Side-chain replacements in a minibinder against a Haliscomenobacter AIG2 family protein

The target was an AIG2 family protein from Haliscomenobacter.

Target sequence: MESHLFVYGTLMIGVESRMAGLLQRNSKWLGSACIPGLLYDLGRYPGAQWIPEHPQKVYGQIFLLHDPEFLLVHLDEYEGIDPQFPDAGEYVRKLIPAFLEDENRMVNTWFYHFNQPSKKLKLIESGRYLDYYPQKPAHLDFIRTG

Starting minibinder sequence: QELIDPYEFLRTFNFREFFRAFRRKPPGDWDEEDVRKLRAMIEFQRARARELRASGDPEDLAKADEIERLIGRYERALAAR

Structure prediction before any mutation:
Amino acid sequence: MESHLFVYGTLMIGVESRMAGLLQRNSKWLGSACIPGLLYDLGRYPGAQWIPEHPQKVYGQIFLLHDPEFLLVHLDEYEGIDPQFPDAGEYVRKLIPAFLEDENRMVNTWFYHFNQPSKKLKLIESGRYLDYYPQKPAHLDFIRTG
Amino acid sequence: QELIDPYEFLRTFNFREFFRAFRRKPPGDWDEEDVRKLRAMIEFQRARARELRASGDPEDLAKADEIERLIGRYERALAAR
């Protein structure tokens, strides 16, 4: 099973949430990374879509998971994925190439792809969670209670 | 059934709480709120499938077929409770 995970939102280093803590305790942070795609504002948290060869990027981080078979079960639950209906949820977990910036190399990574209609959602043009969310009240409430 | 604006649904519906609750209870234990949320999810997924079919793209048509199969499983669970 692939051991690398690309995250772009509430699971990143610097986010004070229970699940970000769980990820950090069960993985090795490898560095800042990006994928071609678009980052959307869902109100309380973001959703990203991987779009190969898109000129815009979504920026995030890559983690090396110590035990991906165990940890991904917990992360899937956090992302609202029901294993009986994996394509009905807000996100689907996909394997995609991500660019590990400081090491200048592509890495195959697990990624939570936003799997719902997006054409009327607000685009976060920078592609960066940290430019948009850290001071927003609905988001802060979500990470404290989620 | 009631038509649902899929973008308002995305902004207001708690997917994580819904799927967690749905897995914890057999259909016989669902209360009226559980049933209401599941019916709203079904209508949302119908709207999503309609949008996908309207694109005409073969990949979108395949996804719409999968969504309709999942709607069928939800409806059977409602009927069996």
């Amino acid at each position: 099973m692939e051991s690398h995970l690309f995250v772009y939102g509430t699971l990143m280093i610097g986010v004070e949430s229970r699940m970000a803590g769980l990820l950090q305790r069960n993985s090795k942070w490898l560095g800042s990374a990006c994928i071609p795609g678009l980052l959307y504002d869902l109100g309380r948290y973001p959703g990203a879509q991987w779009i190969p060869e898109h000129p815009q990027k979504v920026y995030g981080q890559i983690f090396l998971l110590h035990d991906p078979e165990f940890l991904l079960v917990h992360l899937d639950e956090y992302e609202g994925i029901d294993p009986q209906f994996p394509d009905a949820g807000e996100y689907v977990r996909k394997l995609i190439p991500a660019f590990l910036e400081d090491e200048n190399r592509m890495v195959n990574t697990w990624f939570y792809h936003f799997n719902q209609p997006s054409k009327k959602l607000k685009l976060i043009e920078s592609g960066r969670y940290l430019d948009y969310y850290p001071q927003k009240p609905a988001h802060l409430d979500f990470i404290r209670t989620g | 059934q009631e038509l649902i604006d899929p973008y308002e649904f995305l902004r207001t519906f708690n997917f994580r709480e819904f799927f967690r609750a749905f897995r914890r209870k057999p259909p016989g234990d669902w209360d009226e709120e559980d049933v209401r949320k599941l019916r709203a999810m079904i209508e949302f997924q119908r709207a999503r499938a309609r949008e996908l079919r309207a694109s005409g793209d073969p990949e979108d048509l395949a996804k719409a077929d999968e969504i309709e199969r999942l709607i069928g499983r939800y409806e059977r669970a409602l009927a069996a409770r």

All structures and effects reported here were computed with a structure prediction model, not measured, and real binding may differ.

The first design combined the binder replacements Y7F, F44R and A80E, and it ranked far lower than the starting sequence. In the starting complex, binder Y7 on helix 1 lay against target P117, S118, K120 and L121 and hydrogen-bonded to the backbone of target K119. Binder F44 on helix 3 rested on target Q116, while binder A80 on helix 4 had no stable contact. The variant could not be placed reliably on the target, and no single replacement could be blamed. The starting sequence remained the parent sequence, the best so far and the basis for further replacements.

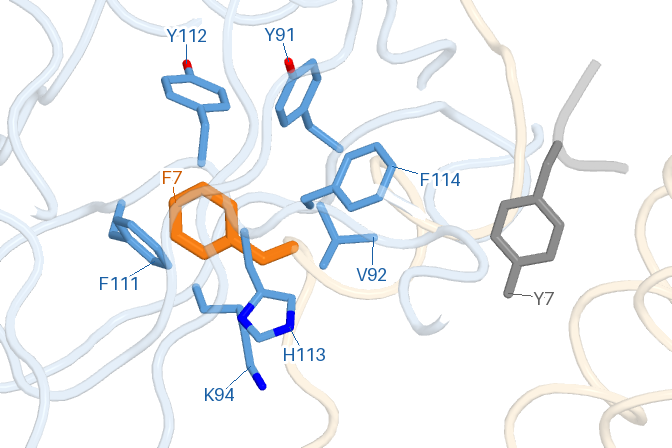
Y7F in the variant superimposed on the earlier design's pose, with the old side chain in gray, the new one in orange, and target residues including Y91, F111 and F114 in blue. Dashes in these pictures mark polar contacts in a single prediction; some don't hold up in repeat predictions, and the text doesn't count them.

With F22W, K63Y and L70H together, predicted affinity fell. Binder F22 on helix 2 had made no lasting contact, but on binder helix 4, K63 had hydrogen-bonded to target N115 and L70 had covered target F85 and A88. Disturbing either helix 4 contact could have been costly, although the variant's placement was too uncertain to show this.

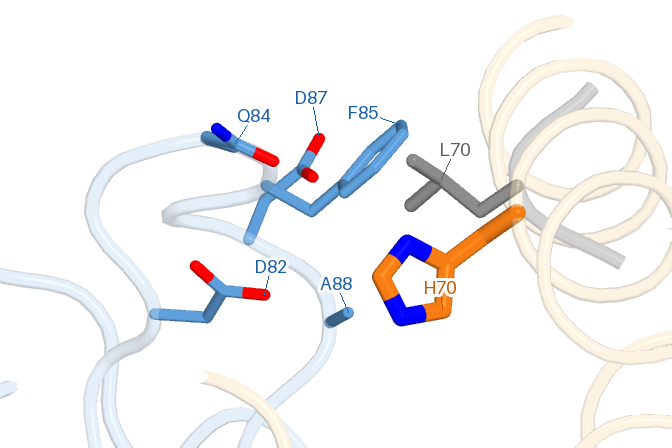
L70H with target D82, Q84, F85, D87 and A88.

R73P, also on helix 4, left the ranking about the same. The arginine had leaned on target F85, whereas the proline had no steady partner, and a salt bridge appeared between binder R20 and target E77. The lost packing may have been minor, or offset by the new charge pair. The proline was not kept.

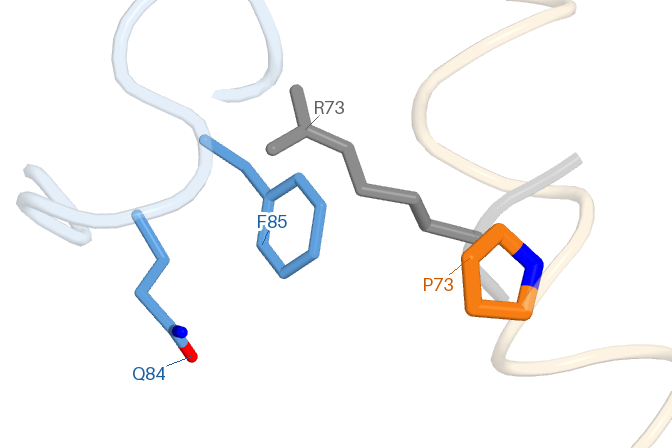
R73P beside target Q84 and F85.

A design carrying Y7W, R11H and F44W ranked lower than the parent sequence. It enlarged the aromatic side chains facing the target loop from Q116 to L121, and changed binder R11, which had only grazed target L42 and R44. No dependable binding mode emerged, so the contacts could not explain the decline.

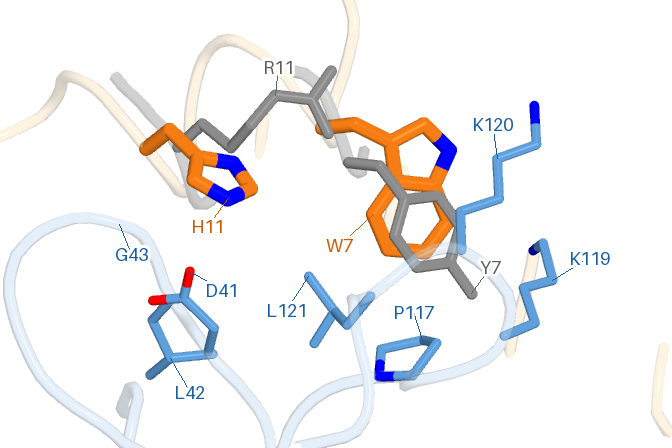
Y7W and R11H with target D41 to G43, P117 and K119 to L121.

Y7W alone also lowered predicted affinity. Where the tyrosine had fitted along target P117 to L121, the tryptophan variant had no well-defined position on the target. The larger indole may have been hard to accommodate against this loop, and it could have contributed to the preceding result. Neither design was carried forward.

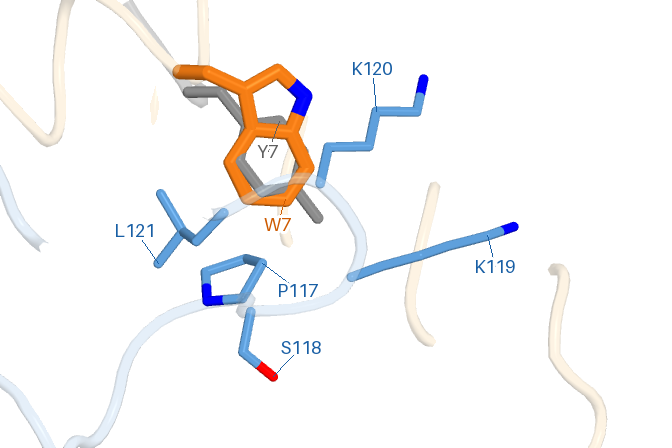
Y7W at the target loop from P117 to L121.

The helix 3 replacement Q45I ranked lower. Binder Q45 had only brushed target A88 and Q116, yet with isoleucine the modelled complex became uncertain. A branched, nonpolar side chain may have suited this site less than a flexible amide, but such faint contacts offered little explanation.

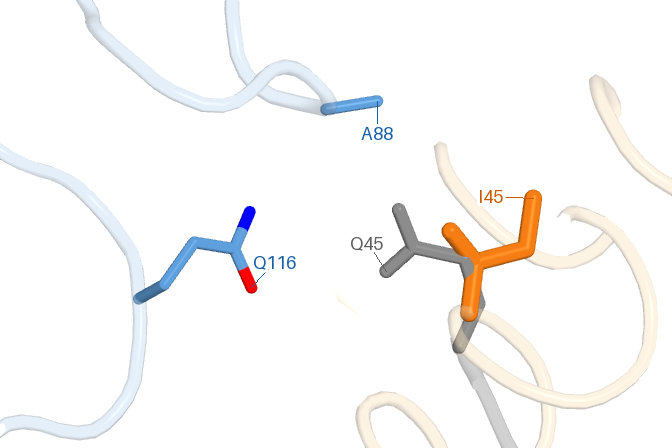
Q45I near target A88 and Q116.

When R16I, Q45W and Y74L were combined, predicted affinity fell sharply. Binder R16 on helix 2 had formed a salt bridge with target E79, hydrogen-bonded to the backbone of target Y78, and packed against target Y78 and F142. Binder Q45 had been peripheral, and binder Y74 had no regular contact. Isoleucine lacks arginine's charge and side-chain hydrogen-bond donors, which made R16I a plausible cause. However, it was never tested alone, and the variant had no reliable placement.

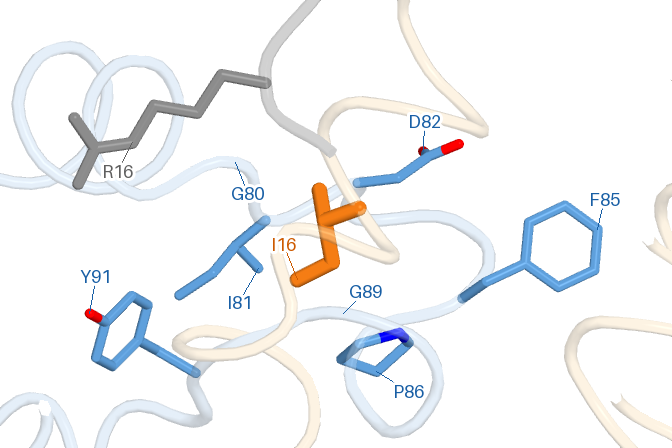
R16I in the variant superimposed on the earlier design's pose, with target residues including G80, I81, D82 and Y91.

Y7G ranked about level with the parent sequence, which was still the starting one. Glycine gave up the tyrosine's packing and hydrogen bond, retaining only a glancing contact with target K120. Elsewhere, the backbone of binder T12 hydrogen-bonded to target R44, binder N14 packed against the same arginine, and binder E66 hydrogen-bonded to the backbone of target A88. These gains may have compensated, or the tyrosine may have mattered less than its contacts suggested.

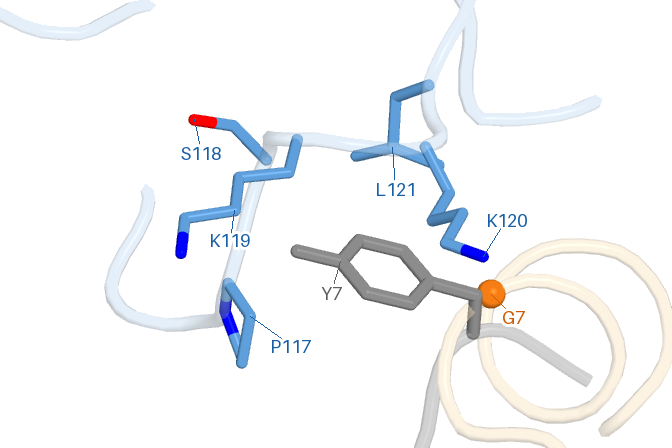
Y7G with target P117, S118, K119, K120 and L121.

Predicted affinity was likewise little changed by Y7I. Isoleucine kept the packing against target K120 and L121 but lost the rest, including the hydrogen bond. Taken together, the single replacements suggested that binder position 7 needed neither a ring nor a hydroxyl group, but had a limit on bulk. The tyrosine stayed.

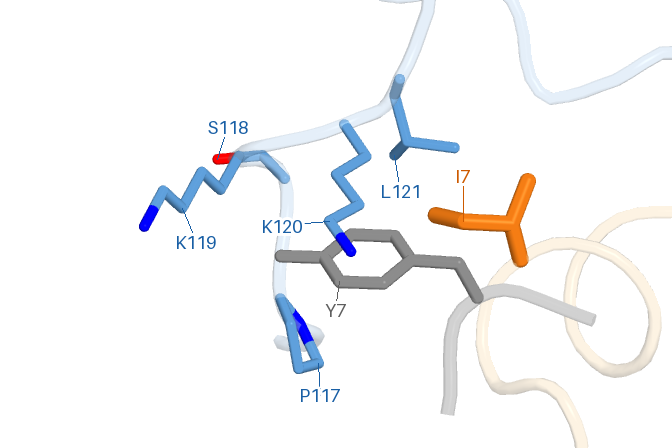
Y7I alongside target residues P117 to L121.

On helix 2, F15Y made no appreciable difference to the ranking. The phenylalanine had packed against target E90, and the tyrosine reached target G89 as well. Gains elsewhere, such as binder F19 against target I81, came with losses that included the hydrogen bonds from binder Y7 and F13. The exchange appeared roughly even and was not adopted.

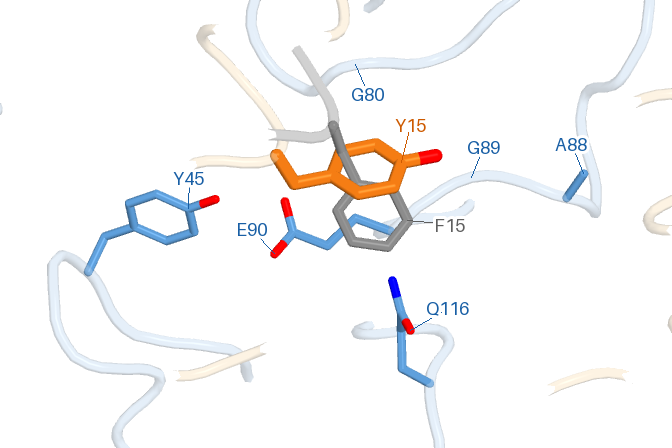
F15Y among target residues including Y45, G89, E90 and Q116.

F19R ranked far higher and became the parent sequence. Binder F19 on helix 2 had lain over target G80 and G89. The arginine kept the G80 contact and added a salt bridge to target E90. Binder R48 and E66 also gained hydrogen bonds to the backbones of target G89 and A88, respectively, while binder L10 lost contact with target F114. This target loop is rich in acidic residues, so a long, positively charged side chain probably complemented it better than a phenyl ring.

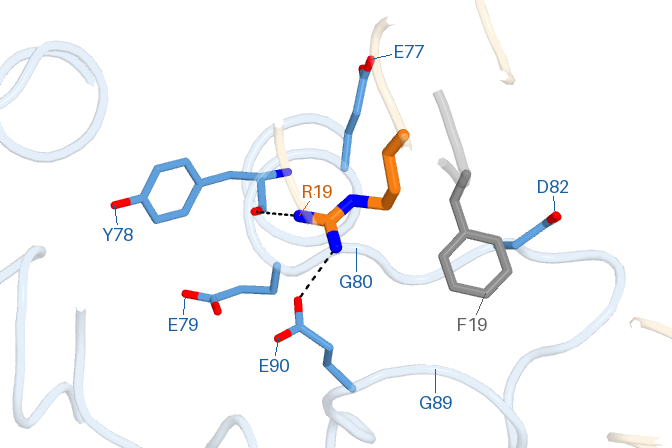
F19R with target residues including E79, G80, D82, G89 and E90.

On that background, F15Q raised predicted affinity and was retained. The ring's packing against target E90 gave way to a hydrogen bond from the glutamine to target Q116. Binder R48 lost its own hydrogen bond to that residue, and binder F44 gained contact with target P117. An amide seemed a better match than an aromatic ring for a site flanked by polar target side chains.

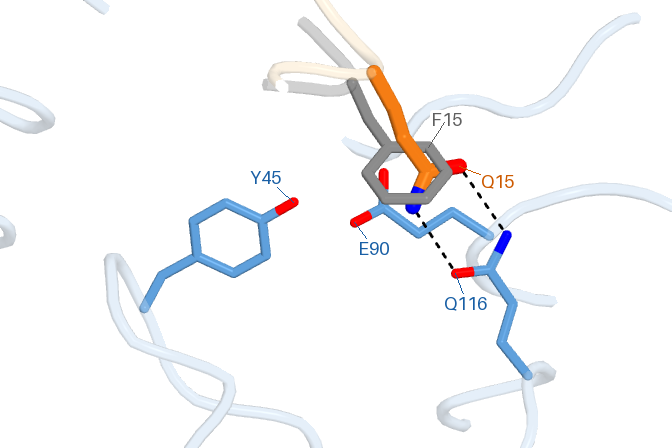
F15Q with target Y45, E90 and Q116.

The combination of Y7D, E66S and R73E ranked far lower and was discarded. Of the tyrosine's contacts, binder D7 kept only target K120. Binder E66 had packed against target F85 and D87 and hydrogen-bonded to the nearby backbone, whereas serine simply hydrogen-bonded to D87. In this parent sequence, binder R73 had a salt bridge to target D82 and a hydrogen bond to target Q84. Glutamate lost both and put a negative charge beside D82. Repulsion there was a likely contributor, although the replacements were not separated.

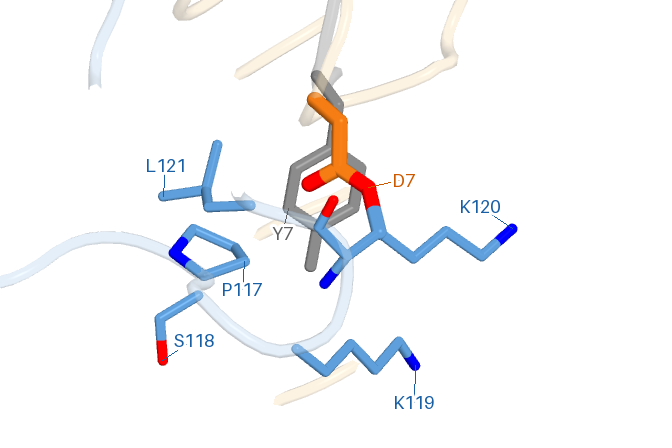
Y7D next to the target segment P117 to L121.

A40L, on helix 3, left predicted affinity essentially unchanged and was not kept. Neither alanine nor leucine made a steady contact with the target, so the extra hydrophobic surface presumably had nothing there to engage.

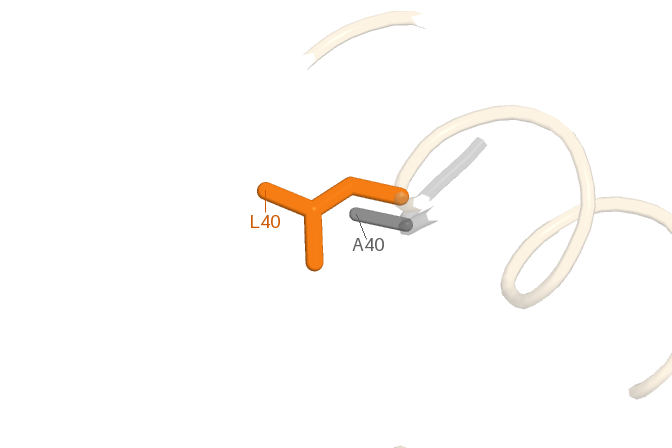
A40L, with no target residue near enough to be drawn.

With R11I, R48W and E66S, predicted affinity rose, and all three entered the parent sequence. Binder I11, like the arginine before it, only skimmed the area around target L42. Binder W48 gave up arginine's hydrogen bonds to the target backbone but packed more broadly, across target A88, N115, Q116 and P117. Binder S66 hydrogen-bonded to target D87 without holding a like charge beside it. Binder R16 gained contacts with target Y45 and Y78, while binder Y7 lost part of its hold on the target loop. Broader packing and reduced repulsion were both plausible benefits, but neither was isolated. E66S had now appeared in both a higher-ranked and a lower-ranked combination, pointing toward Y7D or R73E as the earlier liability.

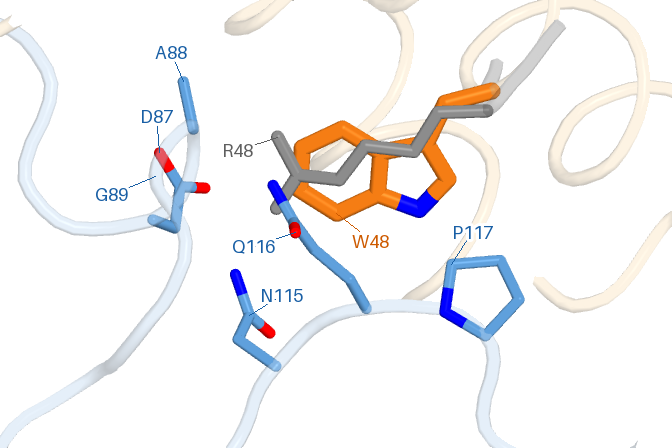
R48W with target D87 to G89 and N115 to P117.

R19V ranked lower than this parent sequence and was set aside. Binder R19 no longer showed its salt bridge to target E90 by this stage, but it still lay across target G80 and G89. The shorter valine scarcely reached G80. Nearby contacts also shifted, with binder T12 and N14 releasing target R44 and N14 engaging target L42 and Y45 instead. In this background, lost reach over the glycines may have contributed to the decline.

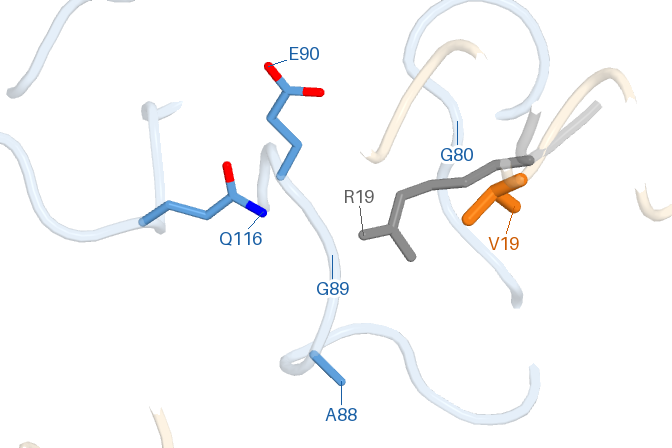
R19V with target G80, A88, G89, E90 and Q116.

A design joining R19V with L10I and I67V ranked higher and became the parent sequence. On helix 1, binder L10 had touched target Q116 and L121, whereas isoleucine settled against a largely hydrophobic group of target residues, L42, F114, P117 and L121. Binder V19 now packed against target G80, though without arginine's contact with G89, and binder V67 on helix 4 preserved the contact with target A88. Binder Y7 gained packing along target P117 to K119, while binder R16 and Q45 lost hydrogen bonds. Because R19V alone had ranked lower, one or both of its companions seemed to have offset or altered its effect. The contacts pointed toward L10I, but no design tested it alone.

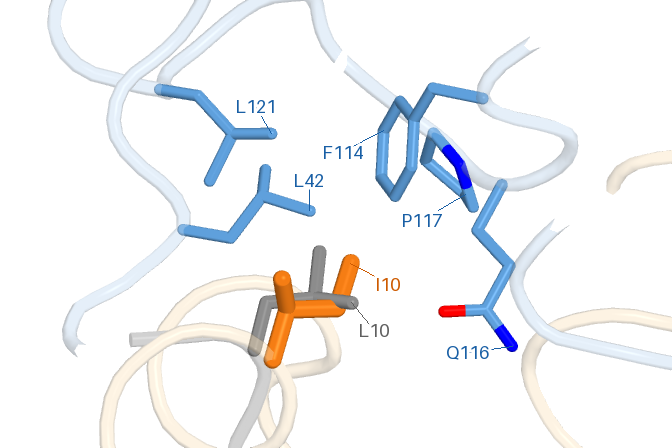
L10I among target L42, F114, Q116, P117 and L121.

Q15W lowered predicted affinity, and the glutamine stayed. Tryptophan packed against target G89 and E90 but lost the hydrogen bond to target Q116. Binder Y7, I10 and R16 also lost contacts with target K119, L42 and Y91, respectively. Together with the phenylalanine and tyrosine results, this suggested that the amide's hydrogen bond was worth more here than aromatic packing.

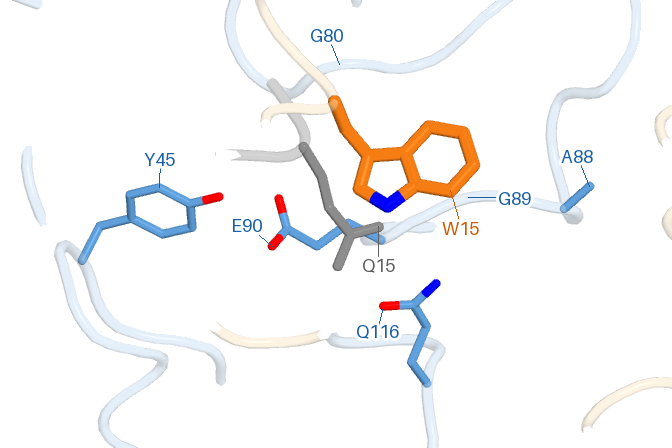
Q15W near target residues including Y45, G89, E90 and Q116.

The best design overall carried L10I, R11I, F15Q, F19V, R48W, E66S and I67V. It ranked far higher than the starting sequence, and its interface was predicted with confidence.

Final minibinder sequence: QELIDPYEFIITFNQREFVRAFRRKPPGDWDEEDVRKLRAMIEFQRAWARELRASGDPEDLAKADSVERLIGRYERALAAR

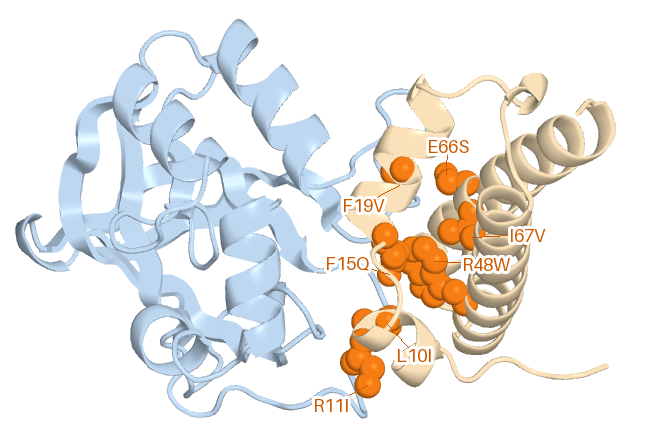
The whole final complex, with the target in pale blue, the binder in pale orange and the side chains that differ from the start as orange spheres.

Overall, the predictions favored a binder that presented positive charge to the target's acidic residues and nonpolar side chains to the neighboring loop surfaces. On binder helix 2, R16 paired with target E79 and packed among target Y45, Y91 and F142, while binder R20, R23 and R24 engaged target E77 and D82. Binder position 15 did best with a glutamine able to hydrogen-bond to target Q116. At binder position 19, arginine outranked both phenylalanine and valine in single comparisons, and valine was favored only in combination with L10I and I67V.

The preferred packing placed binder I10 against target L42, F114, P117 and L121, and the aromatic binder residues F44 and W48 around target Q116. Binder V67 and L70 covered target A88, with L70 also reaching target F85, while the polar binder residues K63 and S66 hydrogen-bonded to target N115 and D87. Support for I10, W48, S66 and V67 came only from combined replacements. Binder position 7 tolerated glycine or isoleucine in place of tyrosine. The predictions argued against tryptophan at binder positions 7 and 15 and isoleucine at position 45 and, less directly, against removing binder R16 or placing negative charge beside target D82 or D87.